# Designing a minibinder for a DUF3168 protein

A tryptophan on a β-strand offers its broad indole ring at the binding site of the target, a DUF3168 domain-containing protein from Methylobacterium. The site also holds a second tryptophan and several acidic residues.

Target sequence: MASLDLGEPVGHAVLARLATDPDLRTLIHGRVRDYVRAGEDWPFLRLDPVETTPYEAEGWTGCTCRITVHAFARGERGTTAIQRLAAAAAAALDEADLTLSRGQLLWIAHERSLYVPEPQGPASWHGILRFTAVAIA

Starting binder, 78 residues: MEDEYEEELKGLKVKIRRNPINKSLIRLTLDASEVESEEEIREVVREFLEQNNLELSGFHILPFKDKIRAFLAVTPAQ

This is the structural model for those sequences.
Amino acid sequence: MASLDLGEPVGHAVLARLATDPDLRTLIHGRVRDYVRAGEDWPFLRLDPVETTPYEAEGWTGCTCRITVHAFARGERGTTAIQRLAAAAAAALDEADLTLSRGQLLWIAHERSLYVPEPQGPASWHGILRFTAVAIA
Amino acid sequence: MEDEYEEELKGLKVKIRRNPINKSLIRLTLDASEVESEEEIREVVREFLEQNNLELSGFHILPFKDKIRAFLAVTPAQ
């Protein structure tokens, strides 16, 4: 049963998609991380480690993935900047066809977005984007 | 077959999409309001397979908003 956990290939494919999507490149210029980087220029995206649970269906084995993308943006008023960044990130991943280094992506869907003001900075917003995906061996 | 098209199967309107990365993976999408049971979905799948001379090797049904999606892994029938 080794290597049925497809979280790592899914995470790398998500990271690559977010880094190369044309609309996102105009907003974040490739600033997509899977780690916390001190002094990161805003706006940017950060991907959490992909959470997996076993997935089994008729004729298939694999994993269900819970994917969290963090977005950070500043604006002078309201939430326009963070909502635009989050919408672009959701559009890049929702229903995307992603090539995995191992296994195959069956589907990925955007579930929800939440927006939280950053307490230490005026007009600074943190977006939390959640996706679900299924990958099969 | 085409990568994406619509067809009537068992009297139901079905949207068919072949995965552009793995051509053996197919998604059928039905309006959830027009489907009363999983058995009806399986009848649609069976008709699709017969019409396209395919065998089923993997299958999963997913309700999604106002739709039902059936994901199929297929191979040519012999």

All structures and binding effects here are predicted by computation, and none is measured. Each round alters the parent sequence, meaning the best design so far. Substitutions are always in the binder.

## Round 1: Gly58Leu, His60Leu, Phe64Arg

Problem. On strand 4, Gly58 grazes the target, His60 hydrogen-bonds to target Tyr55 and touches Ala57 and Trp60, and Phe64 meets target Ala109. What do two leucines and an arginine do?

Solution. Predicted binding is weaker. Both leucines touch target Trp60, and Arg64 meets target Trp107 and pairs with Glu111. However, binder Phe59 loses its backbone hydrogen bond to target Glu58, and binder Phe71 and Ala73 leave Trp60. These losses may outweigh the gains.

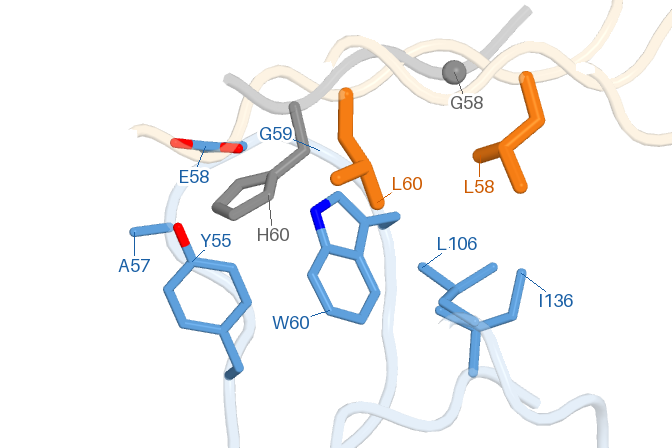
His60Leu and Gly58Leu near target Tyr55 and Trp60, with old side chains gray, new ones orange and target residues blue. The close-ups each come from a single predicted structure, whose polar contacts are dashed; the description keeps to bonds found in a majority of the models.

## Round 2: Arg17Met, Asn22Tyr, Phe59Glu

Problem. Arg17 on strand 2 forms a salt bridge with target Asp97, loop residue Asn22 hydrogen-bonds to target Gln104, and Phe59 bonds backbone to backbone with target Glu58. What follows from replacing all three?

Solution. Predicted affinity falls sharply, and no reliable binding arrangement emerges. Methionine cannot keep the salt bridge and glutamate may repel target Glu58, but the effects cannot be separated.

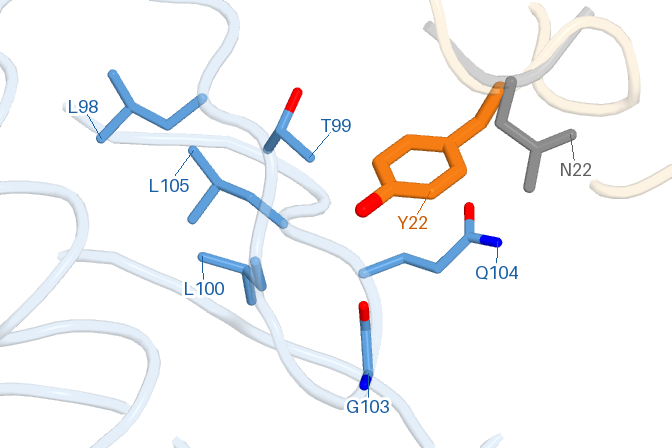
Asn22Tyr, overlaid on the parent's pose, near target Gln104.

## Round 3: Gly58Trp

Problem. Gly58 lies lightly against target Glu58, Gly59 and Trp60. How does a bulky tryptophan fare here?

Solution. The modelled interface deteriorates badly. The new ring meets target Trp60 and Ile136, and binder Phe64 reaches target Trp107, but binder Phe59, Phe71 and Ala73 lose the same contacts as in round 1. Bulk here probably pries the strands apart.

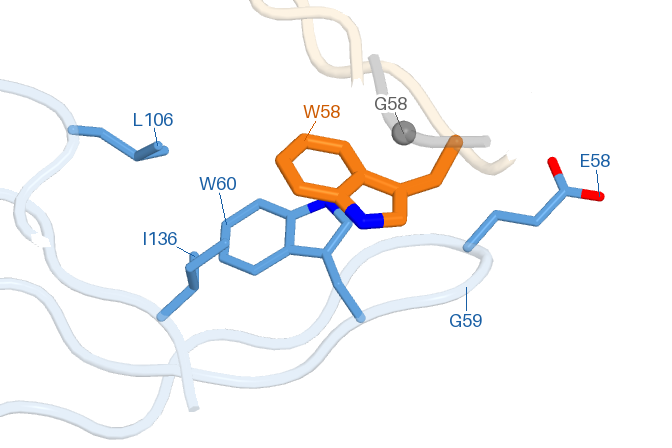
Gly58Trp beside target Trp60 and Ile136.

## Round 4: His60Lys, Leu62His, Leu72Ile

Problem. His60 contacts target Tyr55, Ala57 and Trp60, Leu62 rests on target Trp107, and Leu72 on strand 5 skims Trp60. How does the interface respond?

Solution. Computed binding goes up, and all three substitutions are kept. Lys60 lies against target Ala57 and Trp60 without the Tyr55 hydrogen bond, His62 retains target Trp107, and binder Leu25 now reaches Trp60. Fuller cover of that ring may help, though no single substitution can take the credit.

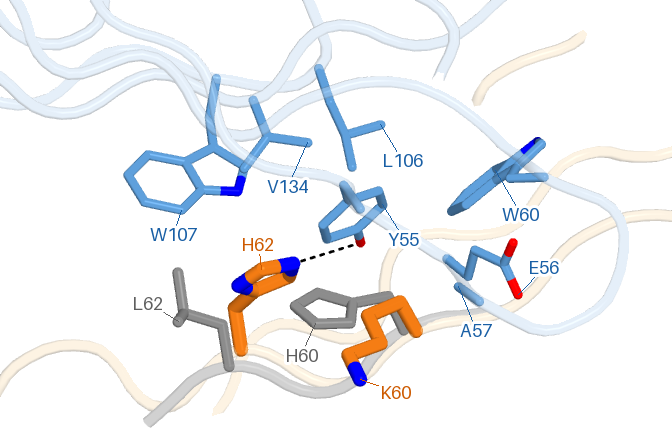
His60Lys and Leu62His near target Ala57, Trp60 and Trp107.

## Round 5: Ser57Thr

Problem. Ser57 on strand 4 hardly reaches target Glu58 and Gly59. Does an added methyl group matter?

Solution. The substitution is predicted to be harmless but offers no clear gain, so serine stays. Threonine is just as peripheral, which probably explains the result.

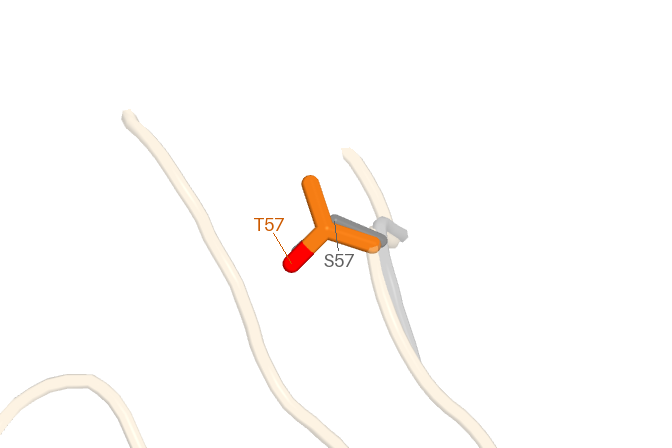
Ser57Thr, with no target residue near enough to draw.

## Round 6: Arg17Asn, Asn19Ser, Pro20Lys

Problem. Arg17 pairs with target Asp97. In the following loop, Asn19 brushes target Leu105 and Pro20 sits against Asp97. What does rewriting this stretch do?

Solution. Predicted binding is much weaker, and the binder cannot be placed with confidence. Losing both the salt bridge and proline's rigidity is a plausible cause.

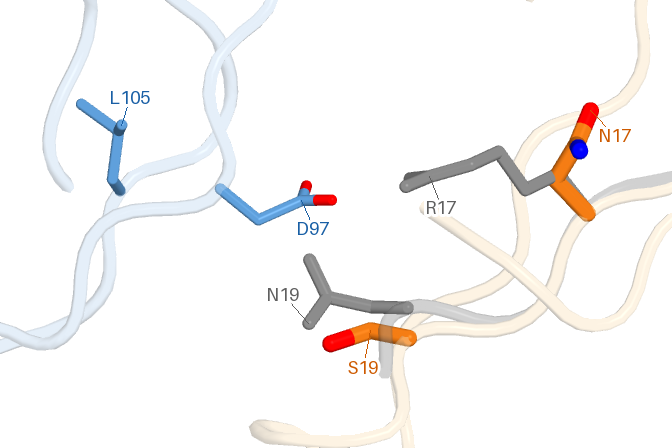
Asn19Ser and Arg17Asn, overlaid on the parent's pose, near target Asp97 and Leu105.

## Round 7: Ser57Tyr, Arg69Lys, Ala73Val

Problem. Ser57 sits at the rim. On strand 5, Arg69 forms a salt bridge with target Glu95 and Ala73 touches target Trp60. What comes of two larger side chains and a shorter cation?

Solution. Computed binding goes down steeply, leaving no dependable model of the complex. Crowding by valine or tyrosine is possible, but neither is tested alone.

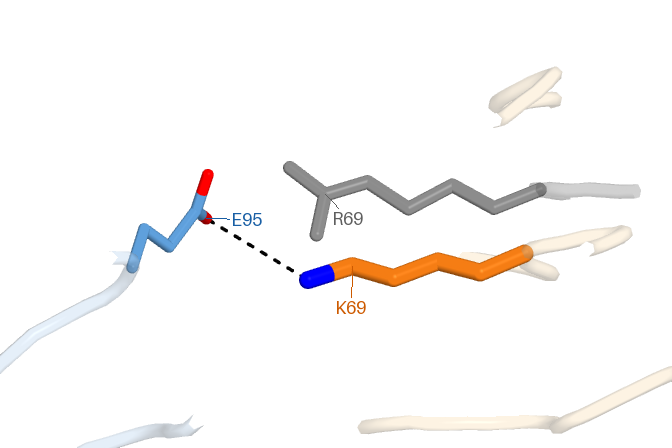
Arg69Lys with target Glu95.

## Round 8: Arg17Ala, Leu25Ile, Arg42Phe

Problem. Arg17 and helix residue Arg42 pair with target Asp97 and Glu58, respectively, while Leu25 on strand 3 touches target Trp60. How do three nonpolar replacements fare?

Solution. The combination is predicted to be very harmful, and the binder's placement becomes uncertain. Removing two positive charges that face acidic residues is the likely reason.

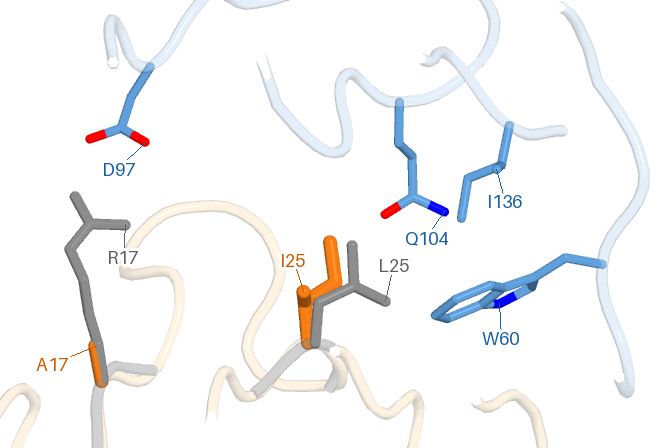
Leu25Ile and Arg17Ala, overlaid on the parent's pose, near target Trp60 and Asp97.

## Round 9: Ala73Gly

Problem. The methyl group of Ala73 meets target Trp60. What happens without it?

Solution. Predicted affinity rises, and Gly73 joins the parent sequence. Glycine scarcely contacts Trp60, so contacts alone do not explain the gain. The ring may simply have more room.

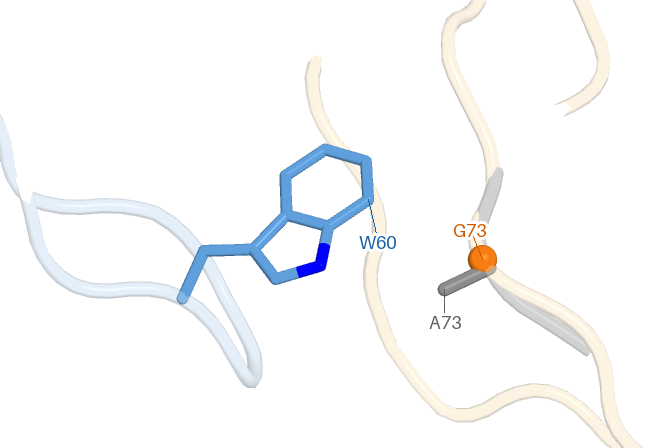
Ala73Gly beside target Trp60.

## Round 10: Phe71Ile

Problem. Phe71 on strand 5 spans target Trp60, Leu106 and Trp107. What does a smaller, branched side chain do?

Solution. The modelled interface deteriorates. Ile71 reaches both tryptophans but loses Leu106, suggesting that the phenyl ring fills this hydrophobic patch more completely.

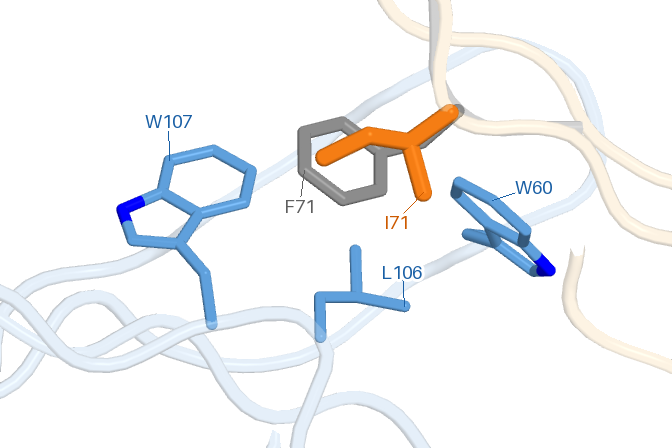
Phe71Ile among target Trp60, Leu106 and Trp107.

## Round 11: Phe64Lys

Problem. In the current parent sequence, Phe64 only grazes target Glu95. What is the effect of a positive charge here?

Solution. Computed binding goes down, although Lys64 forms a salt bridge with Glu95. The contacts give no clear explanation, but the ion pair may not repay the cost of shedding water.

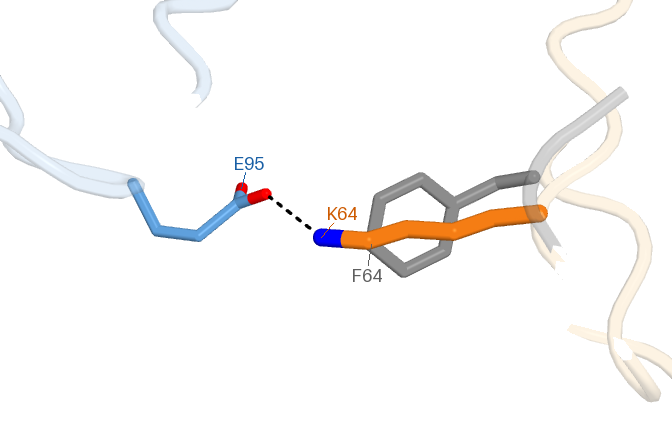
Phe64Lys near target Glu95.

## Round 12: Asn22Ser, Arg42Glu, Phe59Leu

Problem. Asn22 hydrogen-bonds to and leans on target Gln104. Arg42 pairs with target Glu58, which Phe59 both rests against and binds through the backbone. How do these replacements fare?

Solution. Predicted affinity falls a long way. Ser22 and Leu59 keep the hydrogen bonds but lose the packing, and Glu42 finds no lasting partner. The charge reversal near target Glu58 probably contributes.

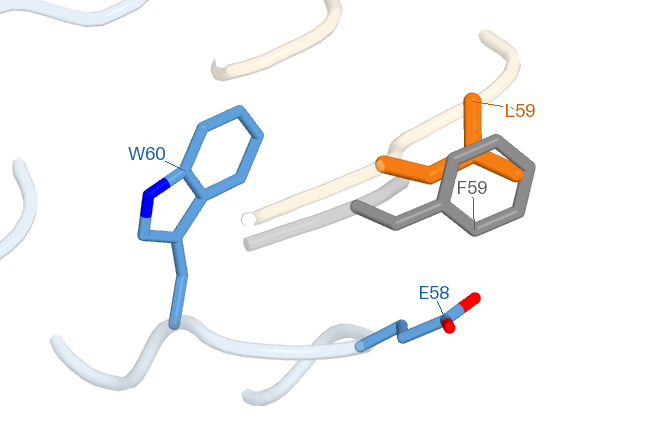
Phe59Leu near target Glu58 and Trp60.

## Round 13: Phe59Asn

Problem. Phe59 meets target Glu58 through both packing and a backbone bond. What does a small polar side chain change?

Solution. Predicted binding is weaker. Asn59 keeps the backbone bond and adds a hydrogen bond to Glu58, while binder Phe64 touches target Ala109. These gains apparently fail to replace the ring's packing.

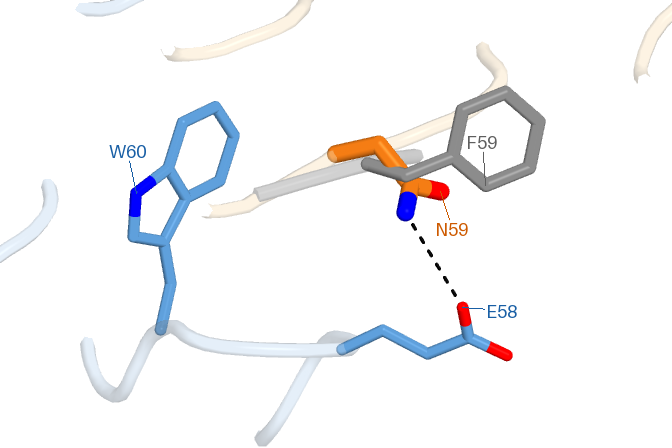
Phe59Asn near target Glu58 and Trp60.

## Round 14: Arg69His

Problem. Arg69 forms a salt bridge with target Glu95. What happens with a compact, mostly neutral ring instead?

Solution. The modelled interface improves, and His69 is carried forward. It trades the salt bridge for contact with target Trp107, which binder Arg27 and Phe64 now also touch. Binder His62 gains target Val134, though binder Phe59 loses its packing against Glu58. Enclosing Trp107 seems worth more than this ion pair.

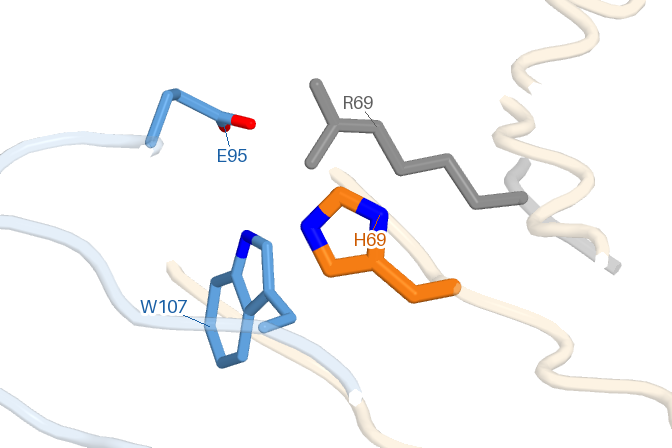
Arg69His near target Glu95 and Trp107.

## Round 15: Arg27Tyr

Problem. Arg27 on strand 3 pairs with target Glu95 and lies against Trp107. How does a ring fare in place of this arginine?

Solution. The substitution is predicted to be harmful. Tyr27 gives up both partners to touch target Leu106 and hydrogen-bond to its backbone. Binder Lys60 loses target Trp60, and binder His62 and Phe71 lose target Val134. With Arg69 gone, Arg27 may matter as the remaining counter-charge for Glu95.

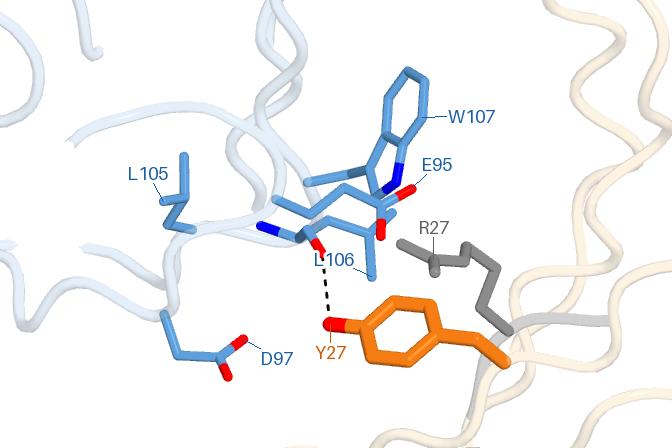
Arg27Tyr near target Glu95, Leu106 and Trp107.

## Round 16: His62Phe

Problem. His62 contacts target Trp107 and Val134. What does a more hydrophobic ring do?

Solution. Predicted affinity holds about level, so histidine stays. Phe62 keeps both contacts and adds target Thr64 and Thr132, whose partly polar side chains may offer it little.

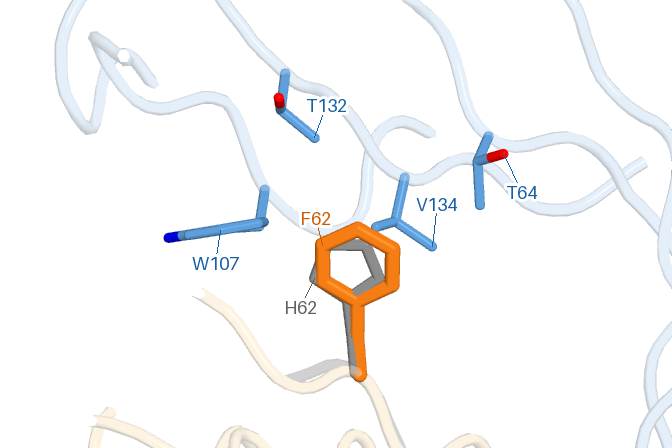
His62Phe among target Thr64, Trp107, Thr132 and Val134.

## The resulting design

The best design carries His60Lys, Leu62His, Arg69His, Leu72Ile and Ala73Gly. Its predicted binding is far stronger than that of the starting binder, and its interface is modelled with confidence.

Final sequence: MEDEYEEELKGLKVKIRRNPINKSLIRLTLDASEVESEEEIREVVREFLEQNNLELSGFKIHPFKDKIHAFIGVTPAQ

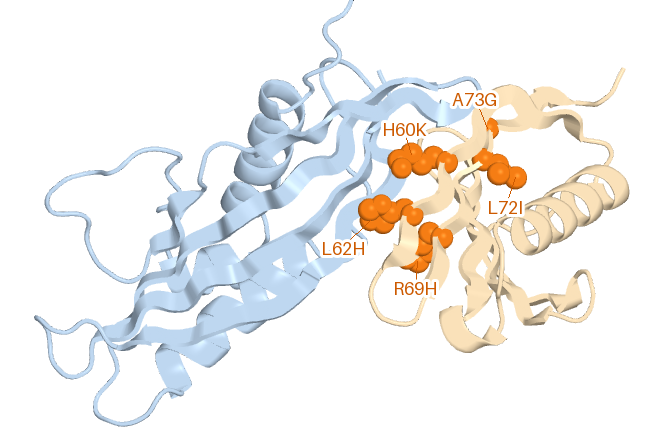
The final complex, with the target pale blue, the binder pale orange and substituted side chains as orange spheres.

## What this target wants

The predictions favor close packing around the target's two tryptophans. Binder Leu25 and Lys60 cover target Trp60, binder Arg27, His62, Phe64 and His69 surround target Trp107, and Phe71 spans both. Rings suit binder positions 64, 69 and 71, either histidine or phenylalanine serves at 62, and glycine is preferred at 58 and 73.

Around this core, the models favor keeping binder Arg17, Arg27 and Arg42 opposite target Asp97, Glu95 and Glu58, though only Arg27 is tested alone. Binder Phe59 supplies the backbone bond to Glu58, the loop from Pro20 to Asn22 meets target Asp97 to Thr99 and Gln104, and binder Lys65 bonds to the backbone of target His110 and Glu111.

The predictions argue against bulk at binder position 58, stripping the rings from 59, 64 or 71, and removing those three arginines. An added salt bridge or hydrogen bond is no assurance of stronger computed binding, especially when it costs packing.